# A nanobody against a YlxR family protein, swap by swap

We began with a 122-residue nanobody set against a YlxR family protein from a Chloroflexota bacterium. Every structure and outcome here came from computational prediction, and real binding may differ.

The target: MDKAAPKGAGPPHKHIPLRRCVSCGQRSPQRELVRIVRSPGGEVSVDLGRKKLPGRGAYLCRSPECWERAIKKDRLSFALKANVSPEDRQRLQEFALGQLAQAH

The starting nanobody: QVQLQESGGGLVQAGGSLRLSCAVSGSISLIVTMDWYRQAPGKQRELVASLDFNGRTKYADSVKGRFTITRDNAKNTVYLQMNSLKPEDTAVYYCHADKAGLRNLDEHYDYWGQGTQVTVSS

This is the structural model for those sequences.
């Protein structure tokens, strides 16, 4: 009837997706990381809504330092396989400055 | 705990304009959208305009081209500029915020203001 469960897995052990921050490389639960998405039309934006946006995604810690590095050193363009336009870069910077200060 | 305080409602003649304001205070991090809803007597509350943190907007078809949602981050205030008002726009207008959870970004919370009355006379 059922596939055998993975060795060591049990009902309360739902598999929590882990992702690496593209800036610092640390693995964290996906629900704690901010998803940045490139839409099929090429726009790059923060994906924090109730439903995930379609497209290639990259994840960042909520740390302002990780965001500054990702934006300044163009790590998002590499991870997303797309240029981040000046307009999209400005919106990402505004998100980091305005929305992430309460990590502590 | 986000607090929302609307202002700017009132009585205006058809064809006139009003600007609604929504002052946002409290724990304002991780606000995903700021929205304006309205409710006329005997009708369901409806979305009028939405502005997300990416700057994208959405409008009800009945107000497109006449209403504009904007944000002033320095004042933590969201505005609804309402032009070419019609008697059909008469309603209580509510400010709304959708906020993501601090420890789990997949969780979302809704916050509402008290509402402000807009009355458009013919």
């Amino acid at each position: 009837m059922d596939k055998a469960a993975p060795k060591g897995a049990g009902p309360p052990h739902k598999h929590i997706p882990l992702r690496r921050c593209v800036s610092c490389g640390q693995r964290s639960p996906q629900r704690e990381l901010v998803r940045i998405v490139r839409s099929p039309g090429g726009e790059v934006s923060v994906d924090l809504g109730r439903k995930k946006l379609p497209g290639r995604g990259a994840y960042l810690c909520r740390s302002p330092e990780c965001w500054e590095r990702a934006i300044k050193k163009d790590r998002l363009s590499f991870a997303l396989k797309a240029n981040v336009s000046p307009e999209d870069r400005q919106r990402l910077q505004e998100f980091a400055l305005g929305q992430l200060a309460q990590a502590h | 705990q986000v607090q929302l305080q609307e202002s700017g409602g009132g009585l205006v003649q058809a064809g006139g304009s009003l600007r609604l304001s929504c002052a946002v205070s409290g724990s304002i991090s991780l606000i995903v959208t700021m929205d304006w809803y309205r409710q006329a007597p005997g009708k369901q509350r409806e979305l009028v305009a939405s502005l997300d943190f990416n700057g994208r907007t959405k409008y009800a078809d009945s107000v497109k081209g006449r209403f504009t949602i904007t944000r002033d981050n320095a004042k933590n205030t969201v505005y609804l500029q309402m032009n070419s008002l019609k008697p059909e726009d008469t309603a209580v207008y509510y400010c709304h915020a959708d906020k993501a959870g601090l420890r789990n970004l997949d969780e979302h919370y809704d916050y509402w203001g008290q509402g402000t009355q807009v009355t458009v006379s013919s």

Numbering runs sequentially along each chain, without an antibody scheme. All three binding loops touched the target. CDR1 hydrogen-bonded through its backbone to the target's Q99, while CDR2 rested on the target's V46, L48 and F95 and formed a salt bridge with its E43. CDR3 ran from the target's R31 and V34 to its L48–R50 loop, where the binder's D98 and D110 paired with R50.

Each variant was built on the best design so far, the incumbent, and compared with it. Swaps always name binder residues.

## 1. F53→V + R103→S

This pair was predicted to stabilize the complex. In CDR2, valine kept the phenylalanine's packing on the target's V46 and F95 but gave up L48, while the binder's neighboring N54 gained packing on the target's S45 and V46. Perhaps the smaller side chain let the loop settle closer. Position 103, in CDR3, only grazed the target either way. The variant became the incumbent.

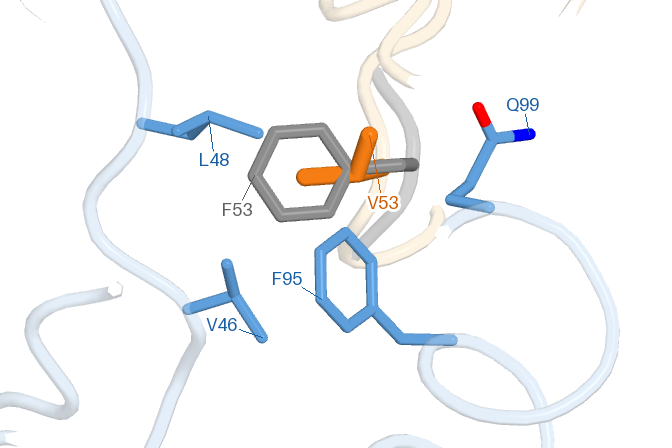
F53→V beside the target's V46, L48 and F95, with the old side chain gray, the new one orange and target residues blue. Here and below, any dashes link polar atoms that lie close in one sampled model; the text goes by what most predictions agree on, which may be fewer bonds.

## 2. V32→I + H108→T

The result was a predicted loss. CDR1's position 32 still touched the target's L48. In CDR3, however, histidine had hydrogen-bonded to that residue's backbone and packed on the target's G49 and R50, whereas threonine met the target's K7. The pose shifted, and both salt bridges to R50 disappeared. The incumbent stayed.

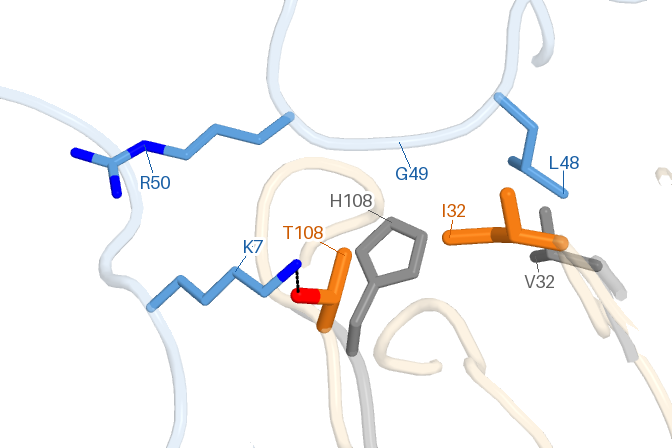
H108→T + V32→I with the target's K7, L48, G49 and R50.

## 3. D106→Q + H108→Q

These CDR3 swaps were predicted to diminish binding sharply, and no reliable pose emerged. D106 had by now only brushed the target's R31, so losing the well-connected histidine seemed the likelier cause.

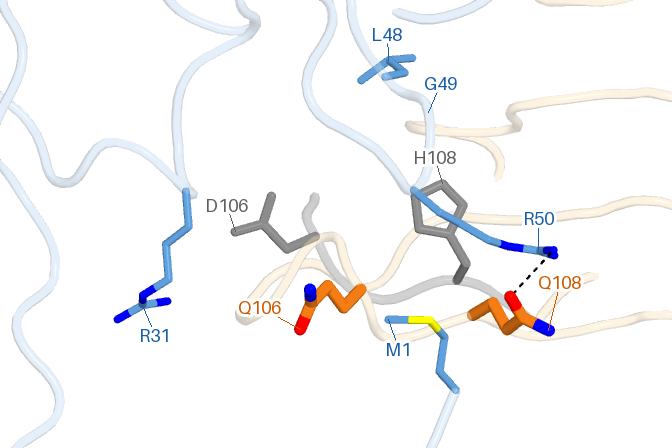
H108→Q + D106→Q with the target's R31, L48, G49 and R50.

## 4. L102→F + H108→R

This CDR3 variant was computed to be unfavorable. Phenylalanine preserved a backbone hydrogen bond to the target's R62. Arginine bonded to the backbone of the target's L48 and G49 but no longer packed on G49. Its positive charge beside the target's R50 may have been a cost.

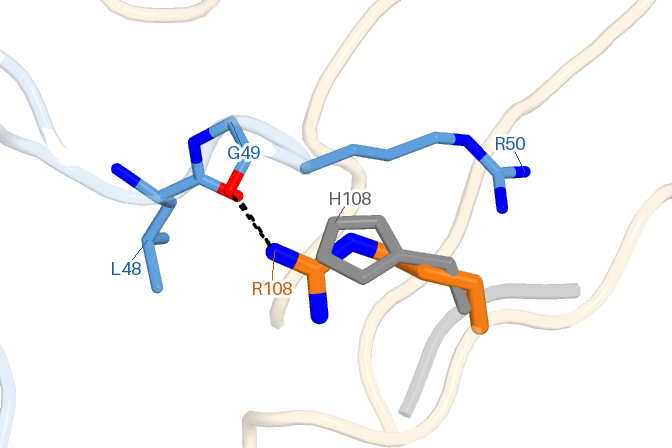
H108→R with the target's L48, G49 and R50.

## 5. N54→I + Y109→W

A large loss was predicted. The asparagine in CDR2 had hydrogen-bonded to the backbone of the target's V46. Isoleucine, with no polar group, lost that bond and a backbone bond to the target's R91. Extra packing, and new contacts from the binder's R56, apparently did not compensate. CDR3's position 109 remained peripheral.

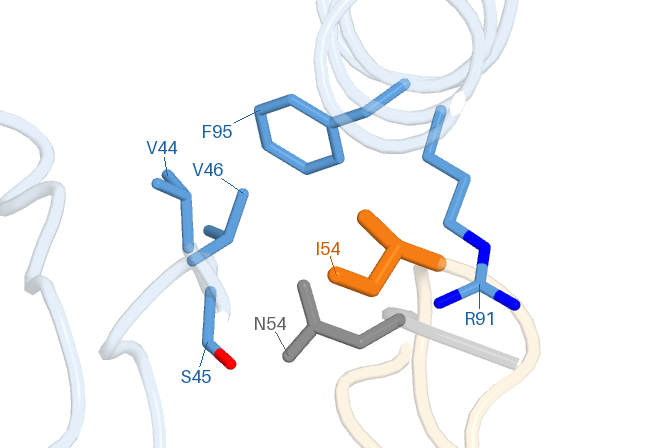
N54→I with the target's S45, V46, R91 and F95.

## 6. I28→H + L105→D

The pair was predicted to destabilize the complex severely, leaving its pose uncertain. I28 in CDR1 had hardly touched the target, but L105 in CDR3 had nestled against the target's L33, V34 and L48, among others. Burying a carboxylate there would probably be costly.

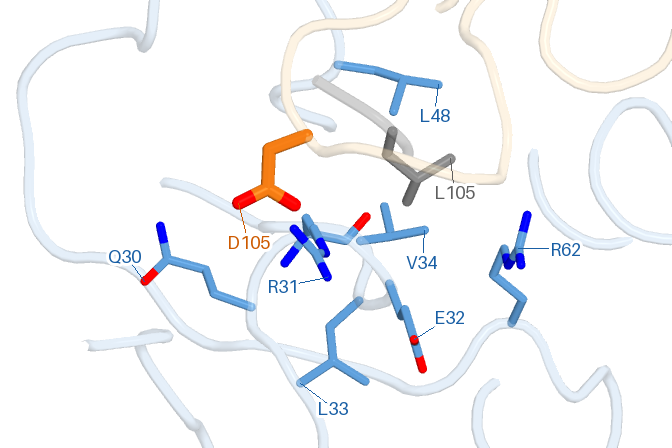
L105→D laid onto the earlier pose, with the target's R31, L33, V34 and L48.

## 7. I28→T + V32→A

These CDR1 swaps were predicted to be helpful. Position 28 stayed marginal, and alanine still packed on the target's L48. The binder's V53 reached L48 as its L105 let go, and its L30 gained the target's R62. Less bulk may have eased the fit around L48, though neither swap was tested alone. This became the incumbent.

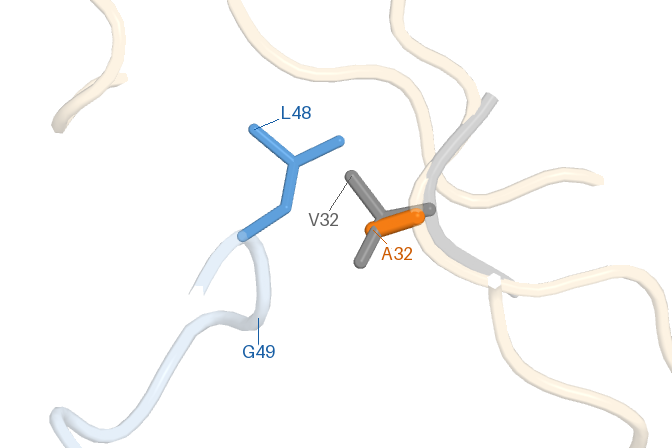
V32→A with the target's L48 and G49.

## 8. I31→T + V53→T

This variant was predicted to be very harmful and had no dependable pose. I31 in CDR1 had bonded to the target's Q99 through its backbone. At position 53, threonine resembled valine in shape but would bring a hydroxyl to the target's oily V46, L48 and F95, a plausible penalty.

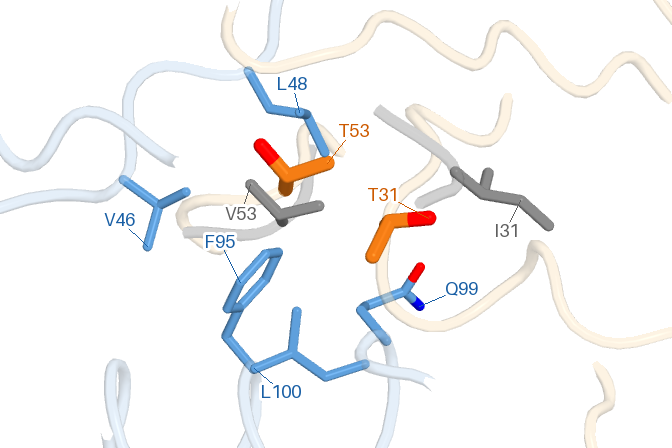
V53→T + I31→T laid onto the earlier pose, with the target's V46, L48, F95 and Q99.

## 9. I31→H + L105→D

Predicted binding fell steeply, and the binder could not be placed with confidence. A second failure with aspartate at 105 strengthened the suspicion that the hollow by the target's L33 and V34 disfavored charge, although the CDR1 swap could also have contributed.

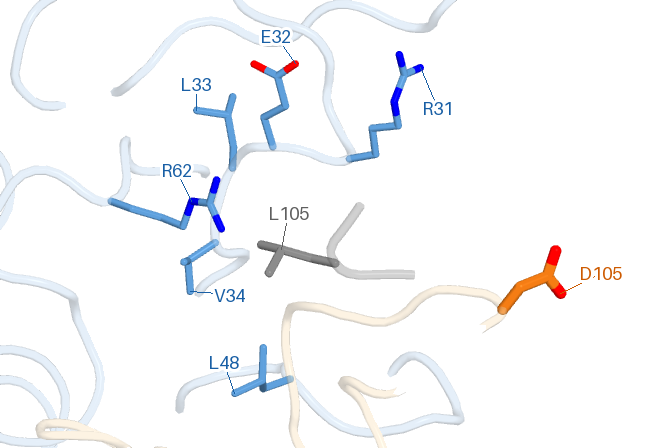
L105→D laid onto the earlier pose, with the target's L33, V34 and R62.

## 10. L30→G + R56→G

The two glycines were computed to be strongly unfavorable. CDR1 lost its packing on the target's R62 and one of position 30's backbone bonds to Q99. CDR2 lost its salt bridge to the target's E43, its bond to S45 and its contact with L48. Glycine may also have loosened both loops.

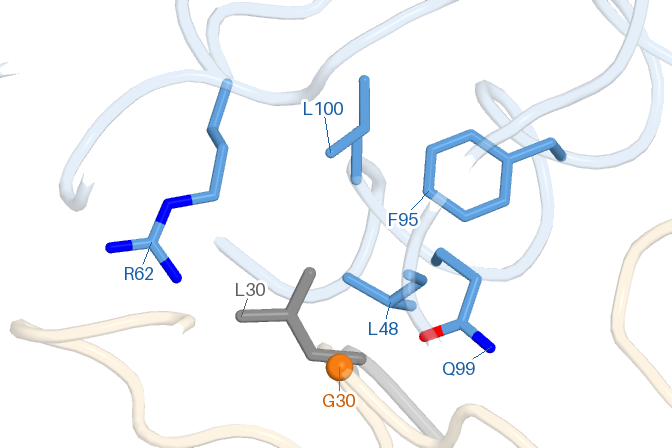
L30→G with the target's L48, R62 and Q99.

## 11. N54→L + H108→W

Here the predicted loss was large, with no trustworthy pose. Both original side chains had hydrogen-bonded to the target's backbone, at V46 and L48 respectively. Leucine could not supply such a bond, and tryptophan may have been too bulky to make one in the same place.

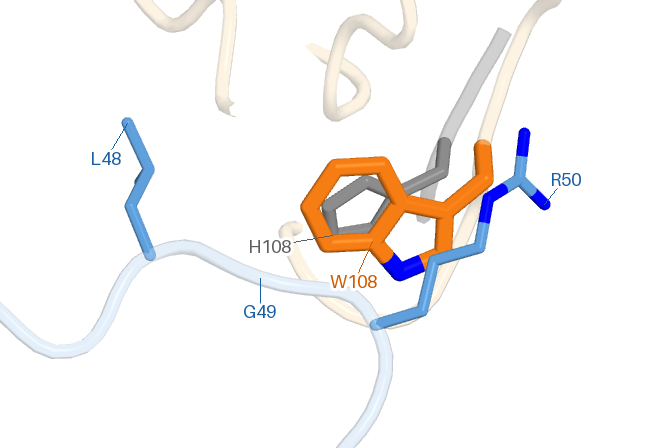
H108→W laid onto the earlier pose, with the target's L48, G49 and R50.

## 12. L102→Y + L105→I

These CDR3 swaps were predicted to be harmless, but no improvement. Tyrosine kept the backbone bond to the target's R62 and added packing there. Isoleucine held on to the target's R31 and V34, trading L33 and R62 for L48. The hollow seemed to tolerate another aliphatic shape. The incumbent remained.

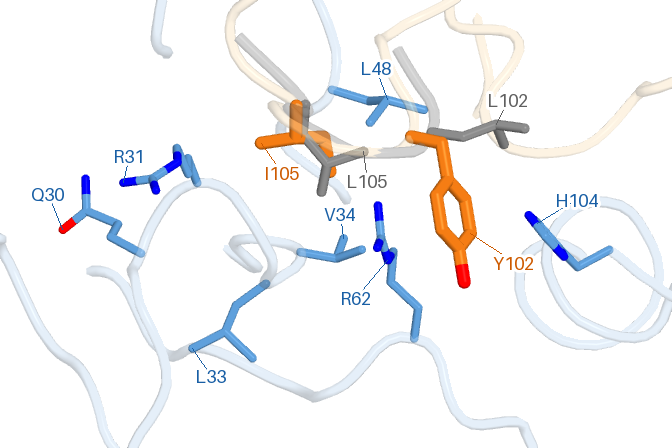
L105→I + L102→Y with the target's R31, V34, L48 and R62.

## 13. L30→F + N54→R

This combination was predicted to destabilize the complex greatly. Phenylalanine spread CDR1's contacts onto the target's V34, L48 and F95. Arginine, however, lost the bond to the target's V46 backbone, and the binder's V53 and R56 shed contacts too. Broader packing by one loop apparently could not offset the unseating of another.

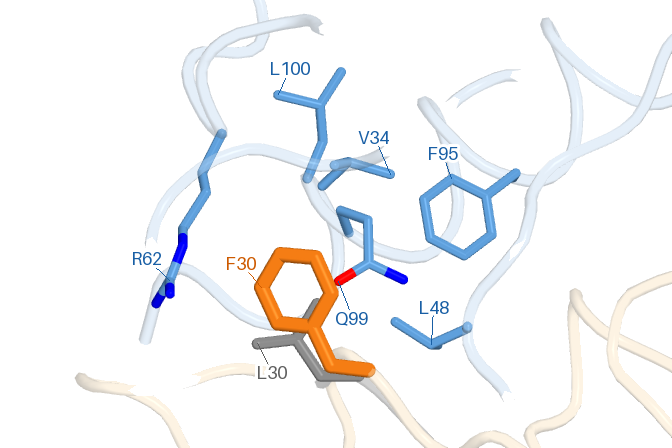
L30→F with the target's V34, L48, R62 and F95.

## 14. K99→M + S103→R

This CDR3 pair was predicted to boost binding. Position 99 had no lasting target contact before or after, and the restored arginine only skimmed the target's R31, E32 and R62. Elsewhere, the binder's L30 gained packing on the target's L48 but lost its bonds to Q99, and its N54 gained packing on the target's R91. The contacts did not clearly explain the gain. This became the incumbent.

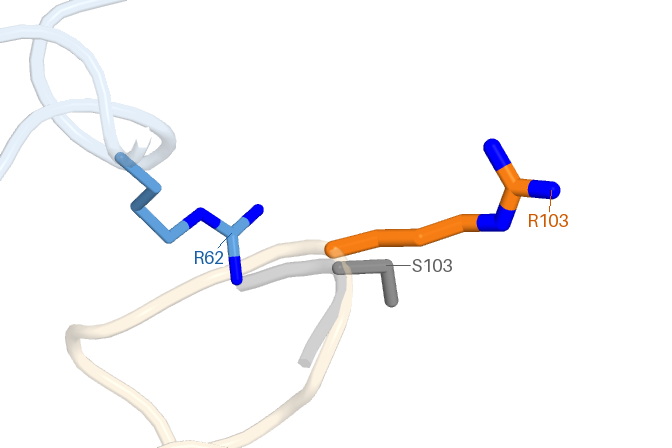
S103→R with the target's R62.

## 15. I31→F + H108→T

The swaps were predicted to be very harmful. Phenylalanine retained the backbone bond to the target's Q99. Threonine, perhaps too short, lost the bonds to the backbone of the target's L48 and G49 and touched only R50. The binder's R56 also came near the target's like-charged R91.

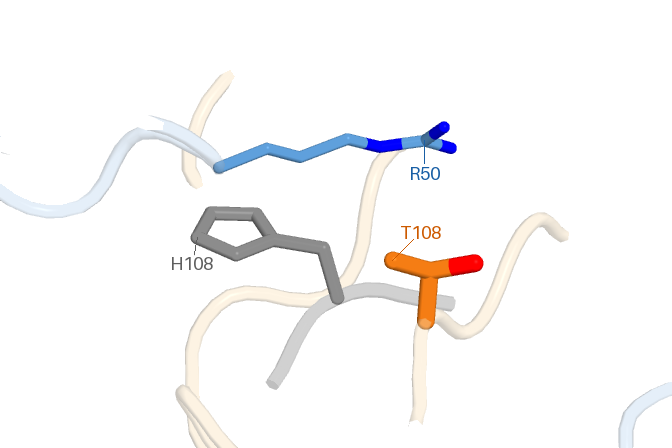
H108→T with the target's R50, the old binder laid onto the new pose.

## 16. T28→I + R56→Y

A large predicted loss followed, without a credible pose. T28 had made no persistent contact, and earlier incumbents had carried isoleucine there. Suspicion therefore fell on CDR2, where tyrosine could not replace the salt bridge to the target's E43.

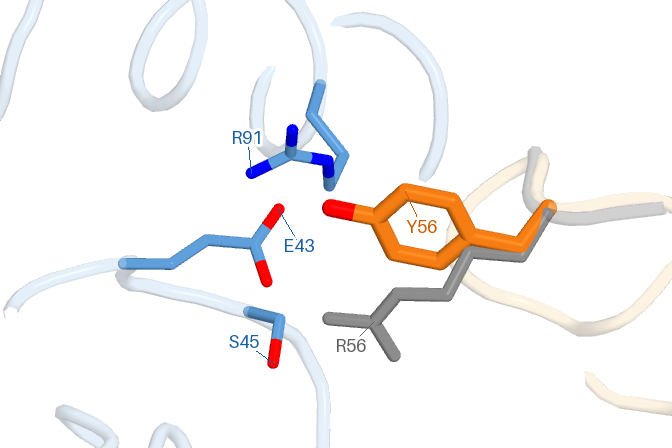
R56→Y laid onto the earlier pose, with the target's E43, S45 and R91.

## 17. A32→I + N54→T

This variant was computed to be highly unfavorable. Isoleucine still met the target's L48, but the binder's V53 no longer did. Threonine touched only the target's S45, losing V46 and R91. Polarity alone seemed insufficient without asparagine's reach and geometry.

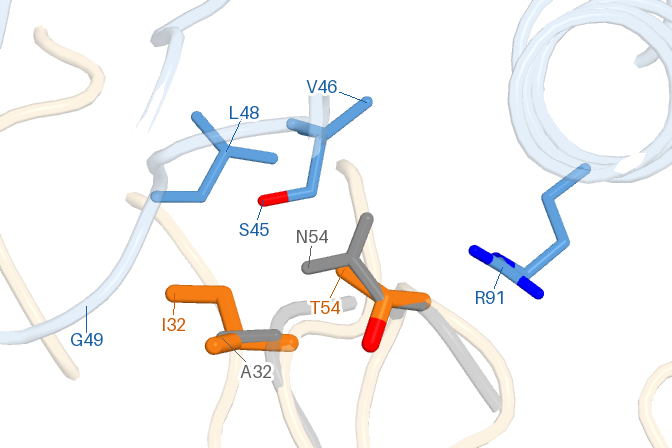
N54→T + A32→I with the target's S45, V46, L48 and R91.

## 18. I31→Q + H108→D

The pair was predicted to diminish binding drastically, and the pose was unresolved. Aspartate might have looked suited to the target's R50, but it could not donate a hydrogen bond to the nearby backbone as histidine could. The CDR1 swap's share remained unknown.

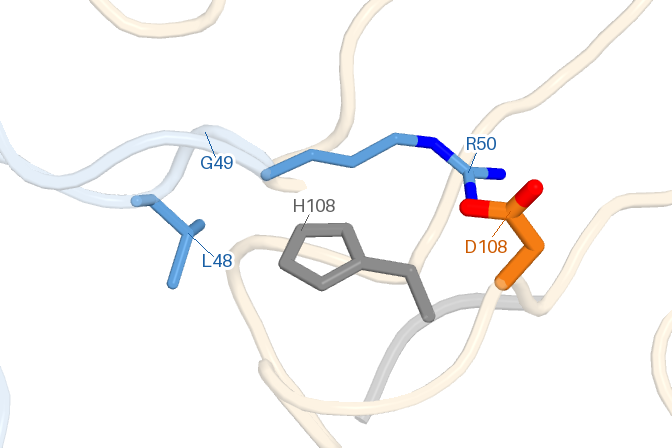
H108→D laid onto the earlier pose, with the target's L48, G49 and R50.

## 19. A32→I + H108→W

These swaps were predicted to destabilize the complex substantially. Isoleucine added contact with the target's G49. Tryptophan still touched the target's R50 but engaged its N-terminal K7–G10, abandoning the bonds to L48 and G49. That possibly flexible stretch seemed a poor substitute, and the incumbent stood.

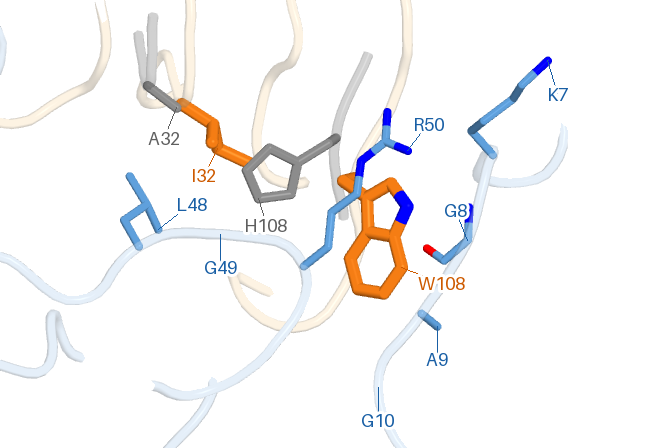
H108→W + A32→I with the target's K7–G10, L48, G49 and R50.

## What this target wants

The best design came from variant 14 and carried I28→T + V32→A + F53→V + K99→M, with R103 restored. It was predicted to bind far better than the start, through a confidently modelled interface.

Its sequence: QVQLQESGGGLVQAGGSLRLSCAVSGSTSLIATMDWYRQAPGKQRELVASLDVNGRTKYADSVKGRFTITRDNAKNTVYLQMNSLKPEDTAVYYCHADMAGLRNLDEHYDYWGQGTQVTVSS

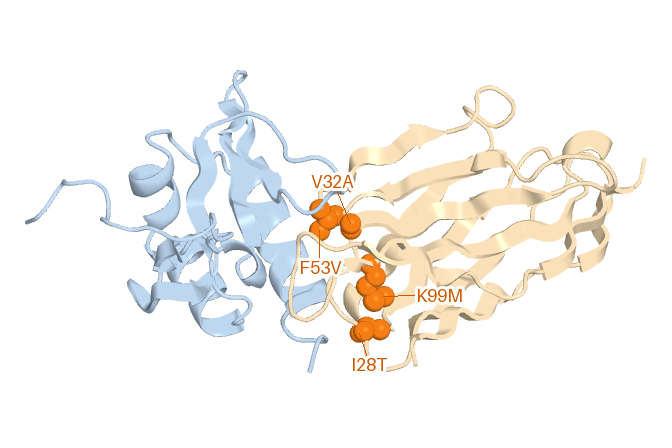
The whole final complex, with the target pale blue, the binder pale orange and side chains that differ from the start as orange spheres.

Because swaps came in pairs, each positional preference is an inference. The predictions favored modest hydrophobic side chains around the target's L48: leucine at binder position 30, alanine at 32, valine at 53, and leucine or isoleucine at 105. They also favored keeping I31, although its contact ran through the backbone.

Around that core, they favored precise polar partners. The binder's N54 and H108 bonded to the target's backbone, and every variant replacing either fared worse. Its R56 paired with the target's E43, and its D98 and D110 with the target's R50.

The predictions argued against charge at 105, a hydroxyl at 53, isoleucine at 32, and giving up those hydrogen bonds or salt bridges for extra packing.